The target is the excreted virulence factor EspC (Type VII ESX diderm) from Nocardioidaceae.

Target sequence: MNVEIVAPQVKTAANSIGTAADAVAGLDLEGPMGKVASALPGSTSAGAANGLKTEWKSDKDKWVKDARDHKTTTVTDADAIVEADTITAQQARYREAMIGRD

Starting binder: GFLKFIKKLEKRAKKLYRQAIRDVRNRNGDDPDDIDDKDGDPDDPDEDLKERLRDLANNTDDEDIKKDAKDILKAYIELSDQLSALFKFLQ

Predicted complex (target, then binder):
């Protein structure tokens, strides 16, 4: 399997990661958790809700950032590999043209 | 990785709402033994939570407790709907 066939498959997988990151970023689970704390102030539930709300926001933001960074790096690497392969093919054509001169 | 992350959140969210049910029942003056003796393994934990929250909202004489139970039920439905949509999107 050559680099040109693998690169589009890699970029498709990277885009799917980005789509998942966008879906997670769009969740508002802090709101429903905060409503528990507002309904039951001073309760065990209010404490747990505030803790889970804080943990979720932190975990969500980190996961989304890591996923978006992974997508970007993967796409950049795939593009760089295709560009290097294109340069190699151009060098081969240039060498072939030079060889064909008598 | 991602699916495990979201399933862990779902489990913790359900645990939170089970605790909220206990806290509402305690405010309602329910018998502590009855509050703590709710540990069956329901076939559908999501529907069980919704049903229990509906029951709390409909079976109290205290209007403040009724309002709080309804607010918590609405909040759980909003959370549950978002997680369901996310799981369908990922499948």
């Amino acid at each position: 399997m050559n680099v040109e066939i693998v690169a589009p498959q890699v970029k498709t997988a990277a885009n799917s990661i980005g789509t998942a990151a966008d879906a997670v970023a769009g969740l508002d689970l802090e709101g429903p958790m905060g409503k528990v704390a507002s309904a039951l102030p001073g309760s065990t539930s209010a404490g747990a809700a505030n803790g889970l709300k804080t943990e979720w926001k932190s975990d969500k933001d980190k996961w989304v950032k890591d996923a978006r960074d992974h997508k970007t790096t993967t796409v950049t690497d795939a593009d760089a590999i295709v560009e290097a392969d294109t340069i190699t093919a151009q060098q081969a054509r240039y060498r072939e043209a030079m060889i064909g001169r008598d | 990785g991602f699916l495990k992350f979201i399933k862990k959140l779902e489990k913790r969210a359900k645990k939170l709402y089970r605790q909220a049910i206990r806290d509402v029942r305690n405010r309602n003056g329910d018998d502590p033994d009855d509050i703590d003796d709710k540990d069956g393994d329901p076939d559908d934990p999501d529907e069980d939570l919704k049903e229990r929250l509906r029951d709390l909202a409909n079976n109290t004489d205290d209007e403040d407790i009724k309002k709080d139970a309804k607010d918590i039920l609405k909040a759980y439905i909003e959370l549950s709907d978002q997680l369901s949509a996310l799981f369908k999107f990922l499948q």

All structures and binding outcomes described here are computed predictions, not measurements.

## Variant 1: Q19E/A75M/L79W

Q19E/A75M/L79W is predicted to bind far worse than the starting design, which remains the template, the best design so far and the base for new edits. In the template, Gln19 on binder helix 1 rests against target Thr44 and Ser45. On binder helix 3, Ala75 meets target Pro32 and Lys35, and Leu79 also touches that proline. The variant cannot be placed reliably on the target. Larger side chains may crowd the proline, but their effect cannot be separated from that of the new charge.

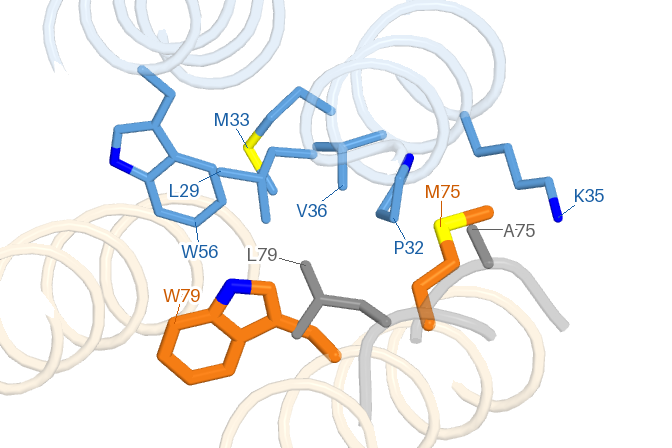
A75M and L79W near target Pro32, Lys35 and Trp56, with old side chains gray, new ones orange and target residues blue. Only one of the repeated predictions is pictured each time, with dashes for its possible hydrogen bonds; the description keeps to bonds found in a majority of the models.

## Variant 2: D68S

D68S is predicted to be helpful. Asp68, on binder helix 3, simply lies against target Ala39, whereas serine hydrogen-bonds to that residue's backbone. A small hydroxyl probably suits this spot because it can donate a hydrogen bond, which a carboxylate cannot. Nearby, binder Arg27 gains a bond to the backbone of target Pro41, while binder Ala20 loses its backbone bond to target Ser45. Ser68 joins the template.

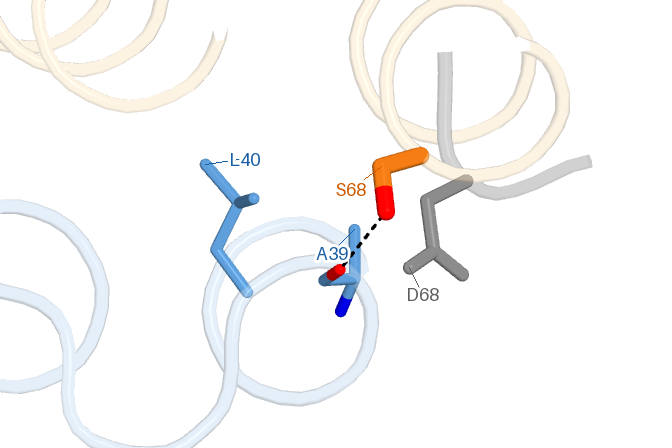
D68S beside target Ala39 and Leu40.

## Variant 3: A20V/D23E

With A20V/D23E, predicted binding is far worse. On binder helix 1, Val20 only grazes the target, as alanine does. Glu23 keeps aspartate's hydrogen bonds to target Ser45 but leaves target Ser43, and binder Leu16 and Gln19 lose their packing against Ser45. The added bulk may keep the helix from settling closely here, though either edit could be responsible.

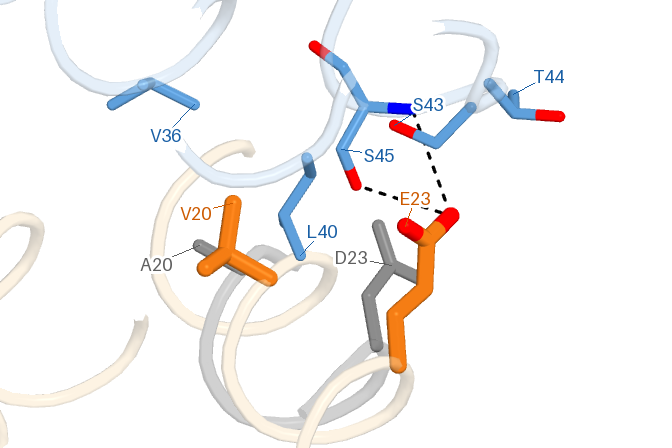
A20V and D23E near target Leu40, Ser43 and Ser45.

## Variant 4: F2L

F2L is predicted to be harmless but brings no gain, so the template stays. At the start of binder helix 1, Phe2 touches target Val24 and Trp63, while leucine reaches only the tryptophan. Binder Phe5 picks up target Val24, which may offset the loss.

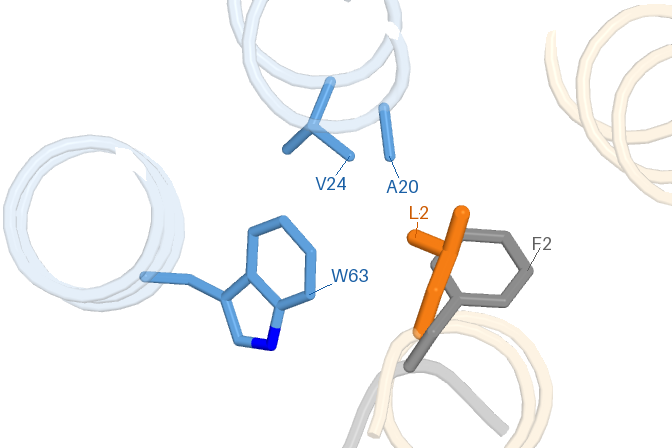
F2L with target Ala20, Val24 and Trp63.

## Variant 5: R27M

R27M leaves predicted binding about the same and is not adopted. Methionine lies against target Leu40 as binder Arg27 does, but gives up the hydrogen bond to target Pro41. New backbone bonds from binder Gln19 and Ala20 to target Ser45 may compensate.

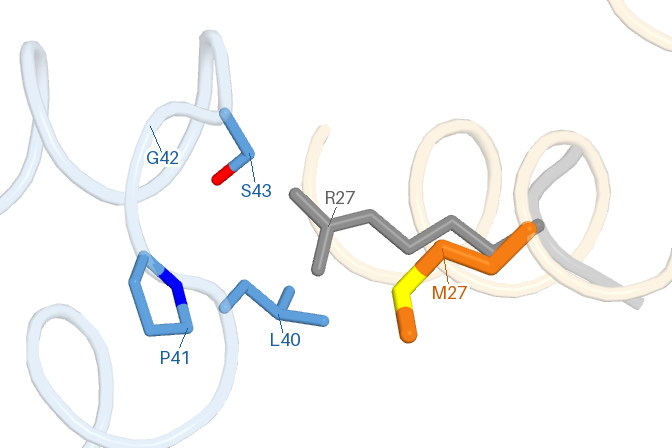
R27M beside target Leu40, Pro41, Gly42 and Ser43.

## Variant 6: L16N/S68E

The pair L16N/S68E is predicted to be very harmful. Leu16, midway along binder helix 1, covers target Ser45, Ala48, Ala49 and Leu52. Asparagine bonds to the backbone of Ser45 but packs only against Ala49, probably a poor trade on a mostly nonpolar surface. Binder Glu68 touches target Leu40 instead of bonding to Ala39, and binder Arg27 loses its hold on target Leu40 and Pro41. Both edits could contribute.

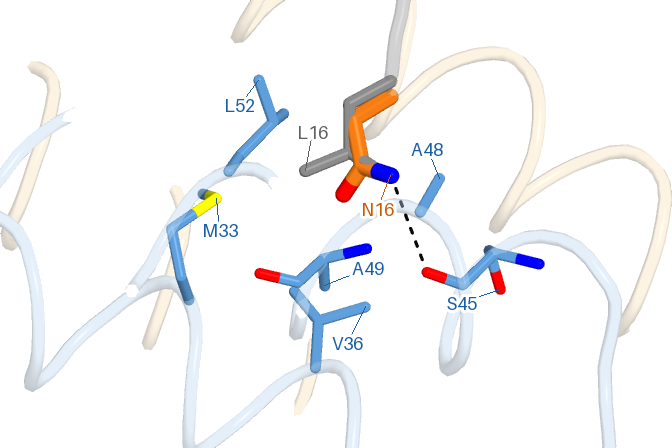
L16N among target Ser45, Ala48, Ala49 and Leu52.

## Variant 7: L16M/L90V

L16M/L90V is predicted to bind about as well as the template, which is unchanged. Binder Met16 keeps target Ala48 and Ala49 and exchanges Ser45 and Leu52 for Met33 and Val36, suggesting that this patch accepts nonpolar side chains of different shapes. Binder position 90 makes no consistent contact in either design.

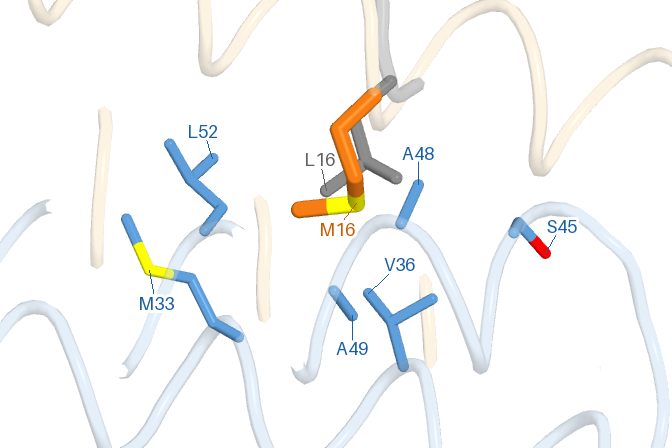
L16M among target Met33, Val36, Ala48 and Ala49.

## Variant 8: D71E/E78A

D71E/E78A is predicted to be neutral and is not carried forward. Binder position 71 only brushes target Ala39 with either acid. Replacing binder Glu78 removes a salt bridge to target Lys35, so that bridge appears dispensable, as charge pairs competing with water often are.

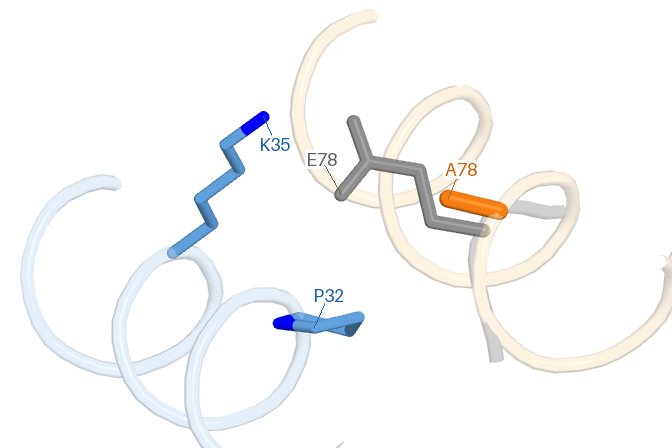
E78A near target Pro32 and Lys35.

## Variant 9: R12Q/D30E

R12Q/D30E is predicted to bind better, and both edits enter the template. Arg12 on binder helix 1 touches target Leu52 and forms a salt bridge with Glu55. Glutamine keeps Leu52, packs against target Trp56 and hydrogen-bonds to Glu55 and Trp56, its amide being both a donor and an acceptor. Binder Lys8 takes over the charge pairing, with target Glu55 and Asp59, and binder Phe5 gains target Val24. Position 30 lies in a binder loop without lasting target contact, so R12Q is the likelier cause, though it is not tested alone.

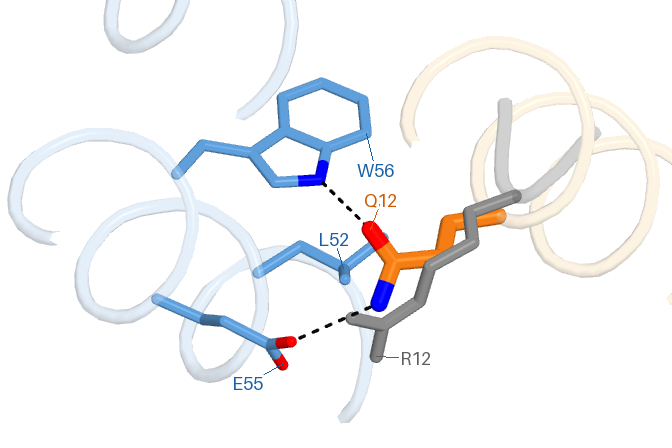
R12Q with target Leu52, Glu55 and Trp56.

## Variant 10: L9E/D23M/I72A

For L9E/D23M/I72A, the prediction is far worse binding, with no dependable placement on the target. In the template, binder Leu9 contacts target Leu29 and Trp56, binder Asp23 bonds to target Ser45, and binder Ile72 covers target Ala39 and Leu40. Any of the changes might matter: a charge on a nonpolar patch, the loss of side-chain hydrogen bonding, or reduced packing.

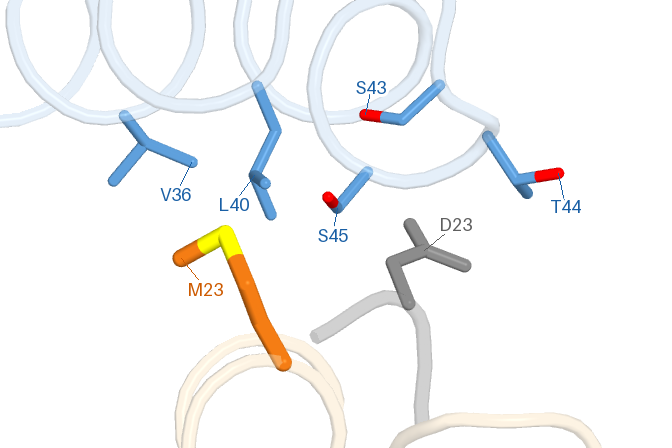
D23M near target Ser43 and Ser45, with the variant laid onto the template's pose.

## Variant 11: Q12M/L86I

Q12M/L86I is predicted to be harmful. Binder Met12 touches target Glu55 and Trp56 without glutamine's hydrogen bonds, and binder Lys8 loses its bridge to Glu55. On binder helix 3, Ile86 retains target Ala23 and Leu27 but misses Val24, which leucine reaches. The cost may come from the polar losses, the looser packing or both.

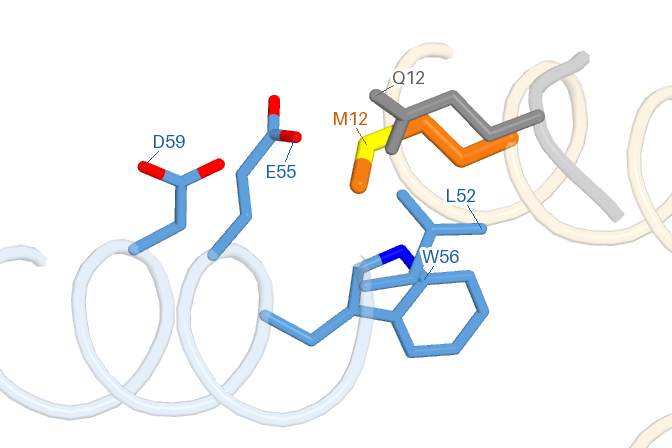
Q12M with target Leu52, Glu55, Trp56 and Asp59.

## Variant 12: F5L

The single edit F5L is predicted to make the design bind worse. The ring of binder Phe5 spans target Val24, Asp59, Lys60 and Trp63, whereas leucine retains only Val24 and Trp63. Since both side chains are nonpolar, the ring's reach and broad face seem to matter.

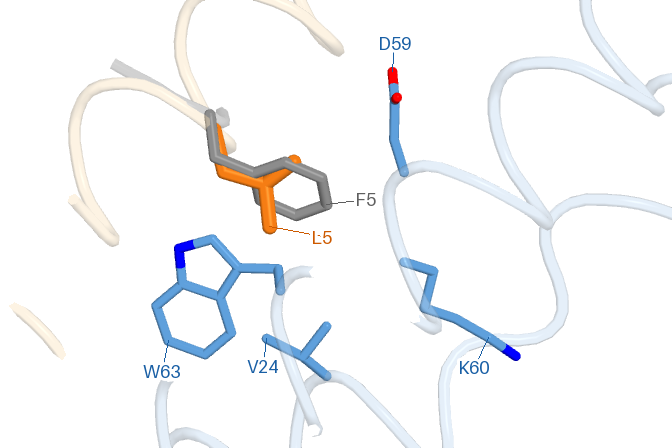
F5L among target Val24, Asp59, Lys60 and Trp63.

## Variant 13: F2L/A13G/I72V

F2L/A13G/I72V is predicted to bind better and becomes the template. Each edit trims a binder side chain: Leu2 keeps target Trp63 but not Val24, Gly13 largely gives up target Trp56, and Val72 keeps target Leu40 but not Ala39. Binder Gln82 gains target Leu27, while binder Leu90 loses target Ala20. These contacts do not explain the improvement, and F2L alone was neutral on an earlier template.

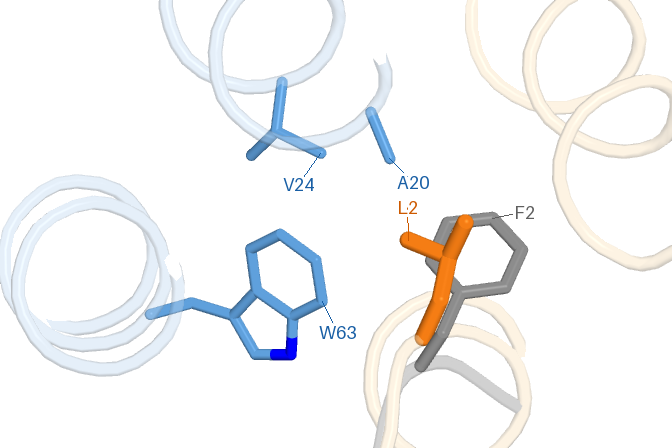
F2L near target Ala20, Val24 and Trp63.

## Variant 14: L2F/D23P/R27A

L2F/D23P/R27A is predicted to be very harmful, and no reliable complex emerges. Binder position 2, beside target Trp63, has accepted phenylalanine before, so suspicion falls on the other edits. Binder Pro23 cannot make aspartate's hydrogen bonds to target Ser43 and Ser45 and may distort helix 1. Binder Ala27 is probably too short to reach target Leu40 and Pro41.

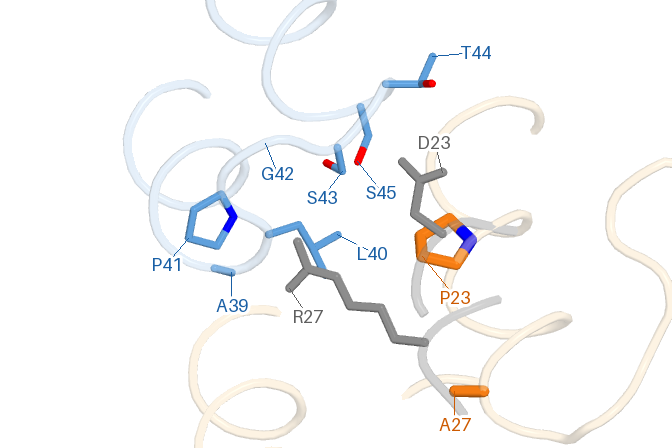
D23P and R27A near target Leu40, Pro41, Ser43 and Ser45, with the variant laid onto the template's pose.

## Variant 15: F5I/A75R

F5I/A75R is predicted to bind far worse. Its position on the target is uncertain, so only the old contacts offer clues. Isoleucine lacks the ring that binder Phe5 spreads across target Val24, Leu27, Asp59, Lys60 and Trp63. Binder Arg75 would put a long, positive side chain where alanine fits against target Pro32 and Lys35, inviting crowding and charge repulsion.

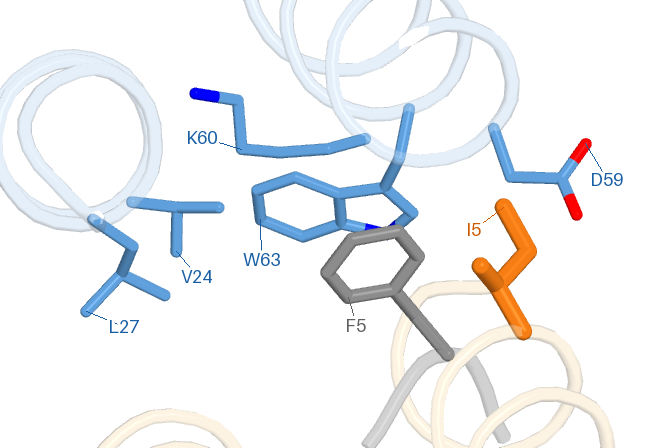
F5I among target Val24, Leu27, Asp59, Lys60 and Trp63.

## Variant 16: A75Q/L86E

With A75Q/L86E, the design is predicted to bind much worse. Binder Gln75 loses alanine's contacts with target Pro32 and Lys35. Binder Glu86 leaves target Ala23, Val24 and Leu27 and merely skims Ala20, plausibly because burying a charge on that nonpolar patch is costly. Binder Gly1, Phe5 and Glu78 also lose contacts, suggesting that the whole binder shifts.

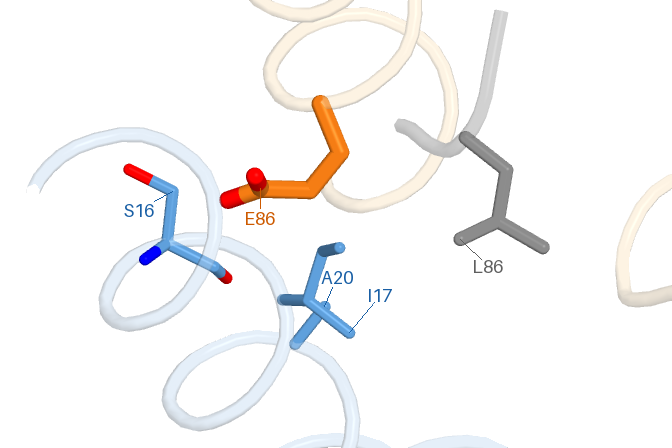
L86E near target Ser16, Ile17 and Ala20, with the old binder laid onto the new pose.

## Variant 17: F5D/R27Y/L86M

F5D/R27Y/L86M is predicted to be strongly harmful. Binder Asp5 and Tyr27 make no sustained contact, giving up the target surfaces around Trp63 and Leu40, respectively. Binder Met86 still packs, trading target Ala23 for Leu29, but binder Gln82 loses target Asp28. Replacing the Phe5 ring with a small acid is a plausible cause, consistent with F5L, though the other edits may add to it.

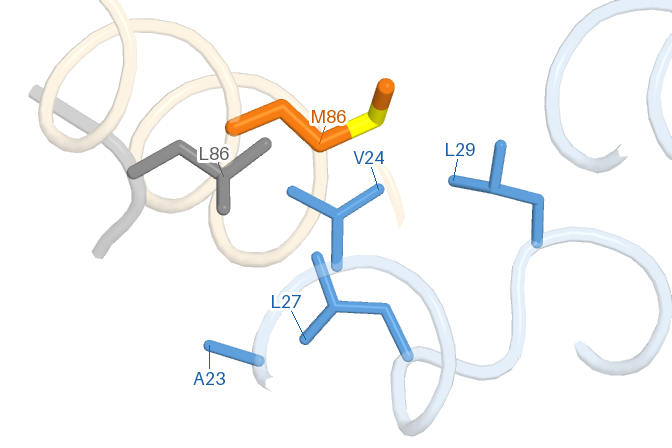
L86M with target Ala23, Val24, Leu27 and Leu29.

## Variant 18: L9F

L9F is predicted to bind worse and is not kept. Binder Phe9 touches target Leu29 and Trp56 just as leucine does, so the contacts offer no explanation. The larger, rigid ring may simply fit less well.

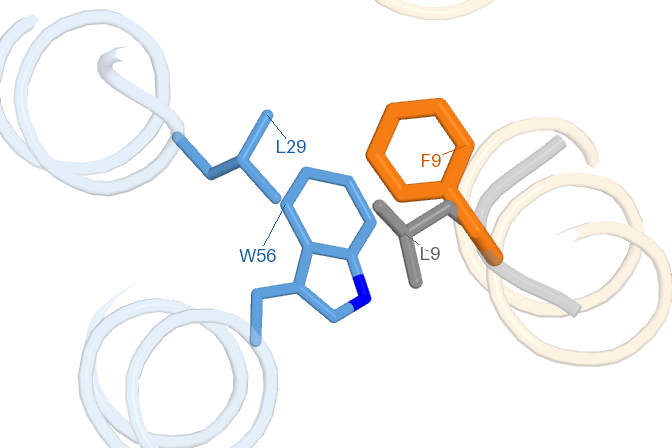
L9F beside target Leu29 and Trp56.

## What the target wants

The best design carries F2L/R12Q/A13G/D30E/D68S/I72V. It is predicted to bind far better than the starting design, with a confidently modelled interface.

Final binder: GLLKFIKKLEKQGKKLYRQAIRDVRNRNGEDPDDIDDKDGDPDDPDEDLKERLRDLANNTDDEDIKKSAKDVLKAYIELSDQLSALFKFLQ

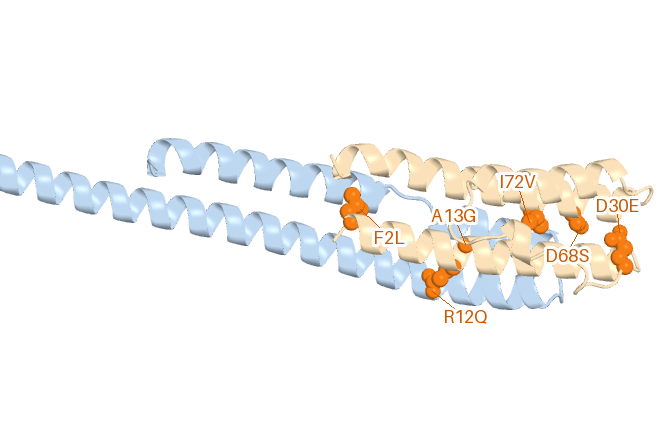
The final complex, with the target pale blue, the binder pale orange and side chains that differ from the start as orange spheres.

The predictions favor a nonpolar face along binder helices 1 and 3. Single edits give the clearest evidence: phenylalanine is preferred to leucine at binder position 5, against target Val24 and Trp63, while the reverse holds at position 9, against target Leu29 and Trp56. Combined edits suggest leucine or methionine at binder position 16, over target Ala48 and Ala49, and leucine at 86, over target Ala23, Val24 and Leu27.

Around that face, they favor well-placed hydrogen bonds: binder Ser68 to the backbone of target Ala39, and probably binder Gln12 to target Glu55 and Trp56 and binder Asp23 to target Ser43 and Ser45. The binder has more freedom elsewhere, tolerating Leu2, Met27 and Ala78.

The predictions argue against charged or polar residues at binder positions 5, 9, 16 and 86, against replacing Asp23, and against enlarging Ala75 beside target Pro32. Each of these warnings comes from variants with several edits, so the cost of any one change remains an inference.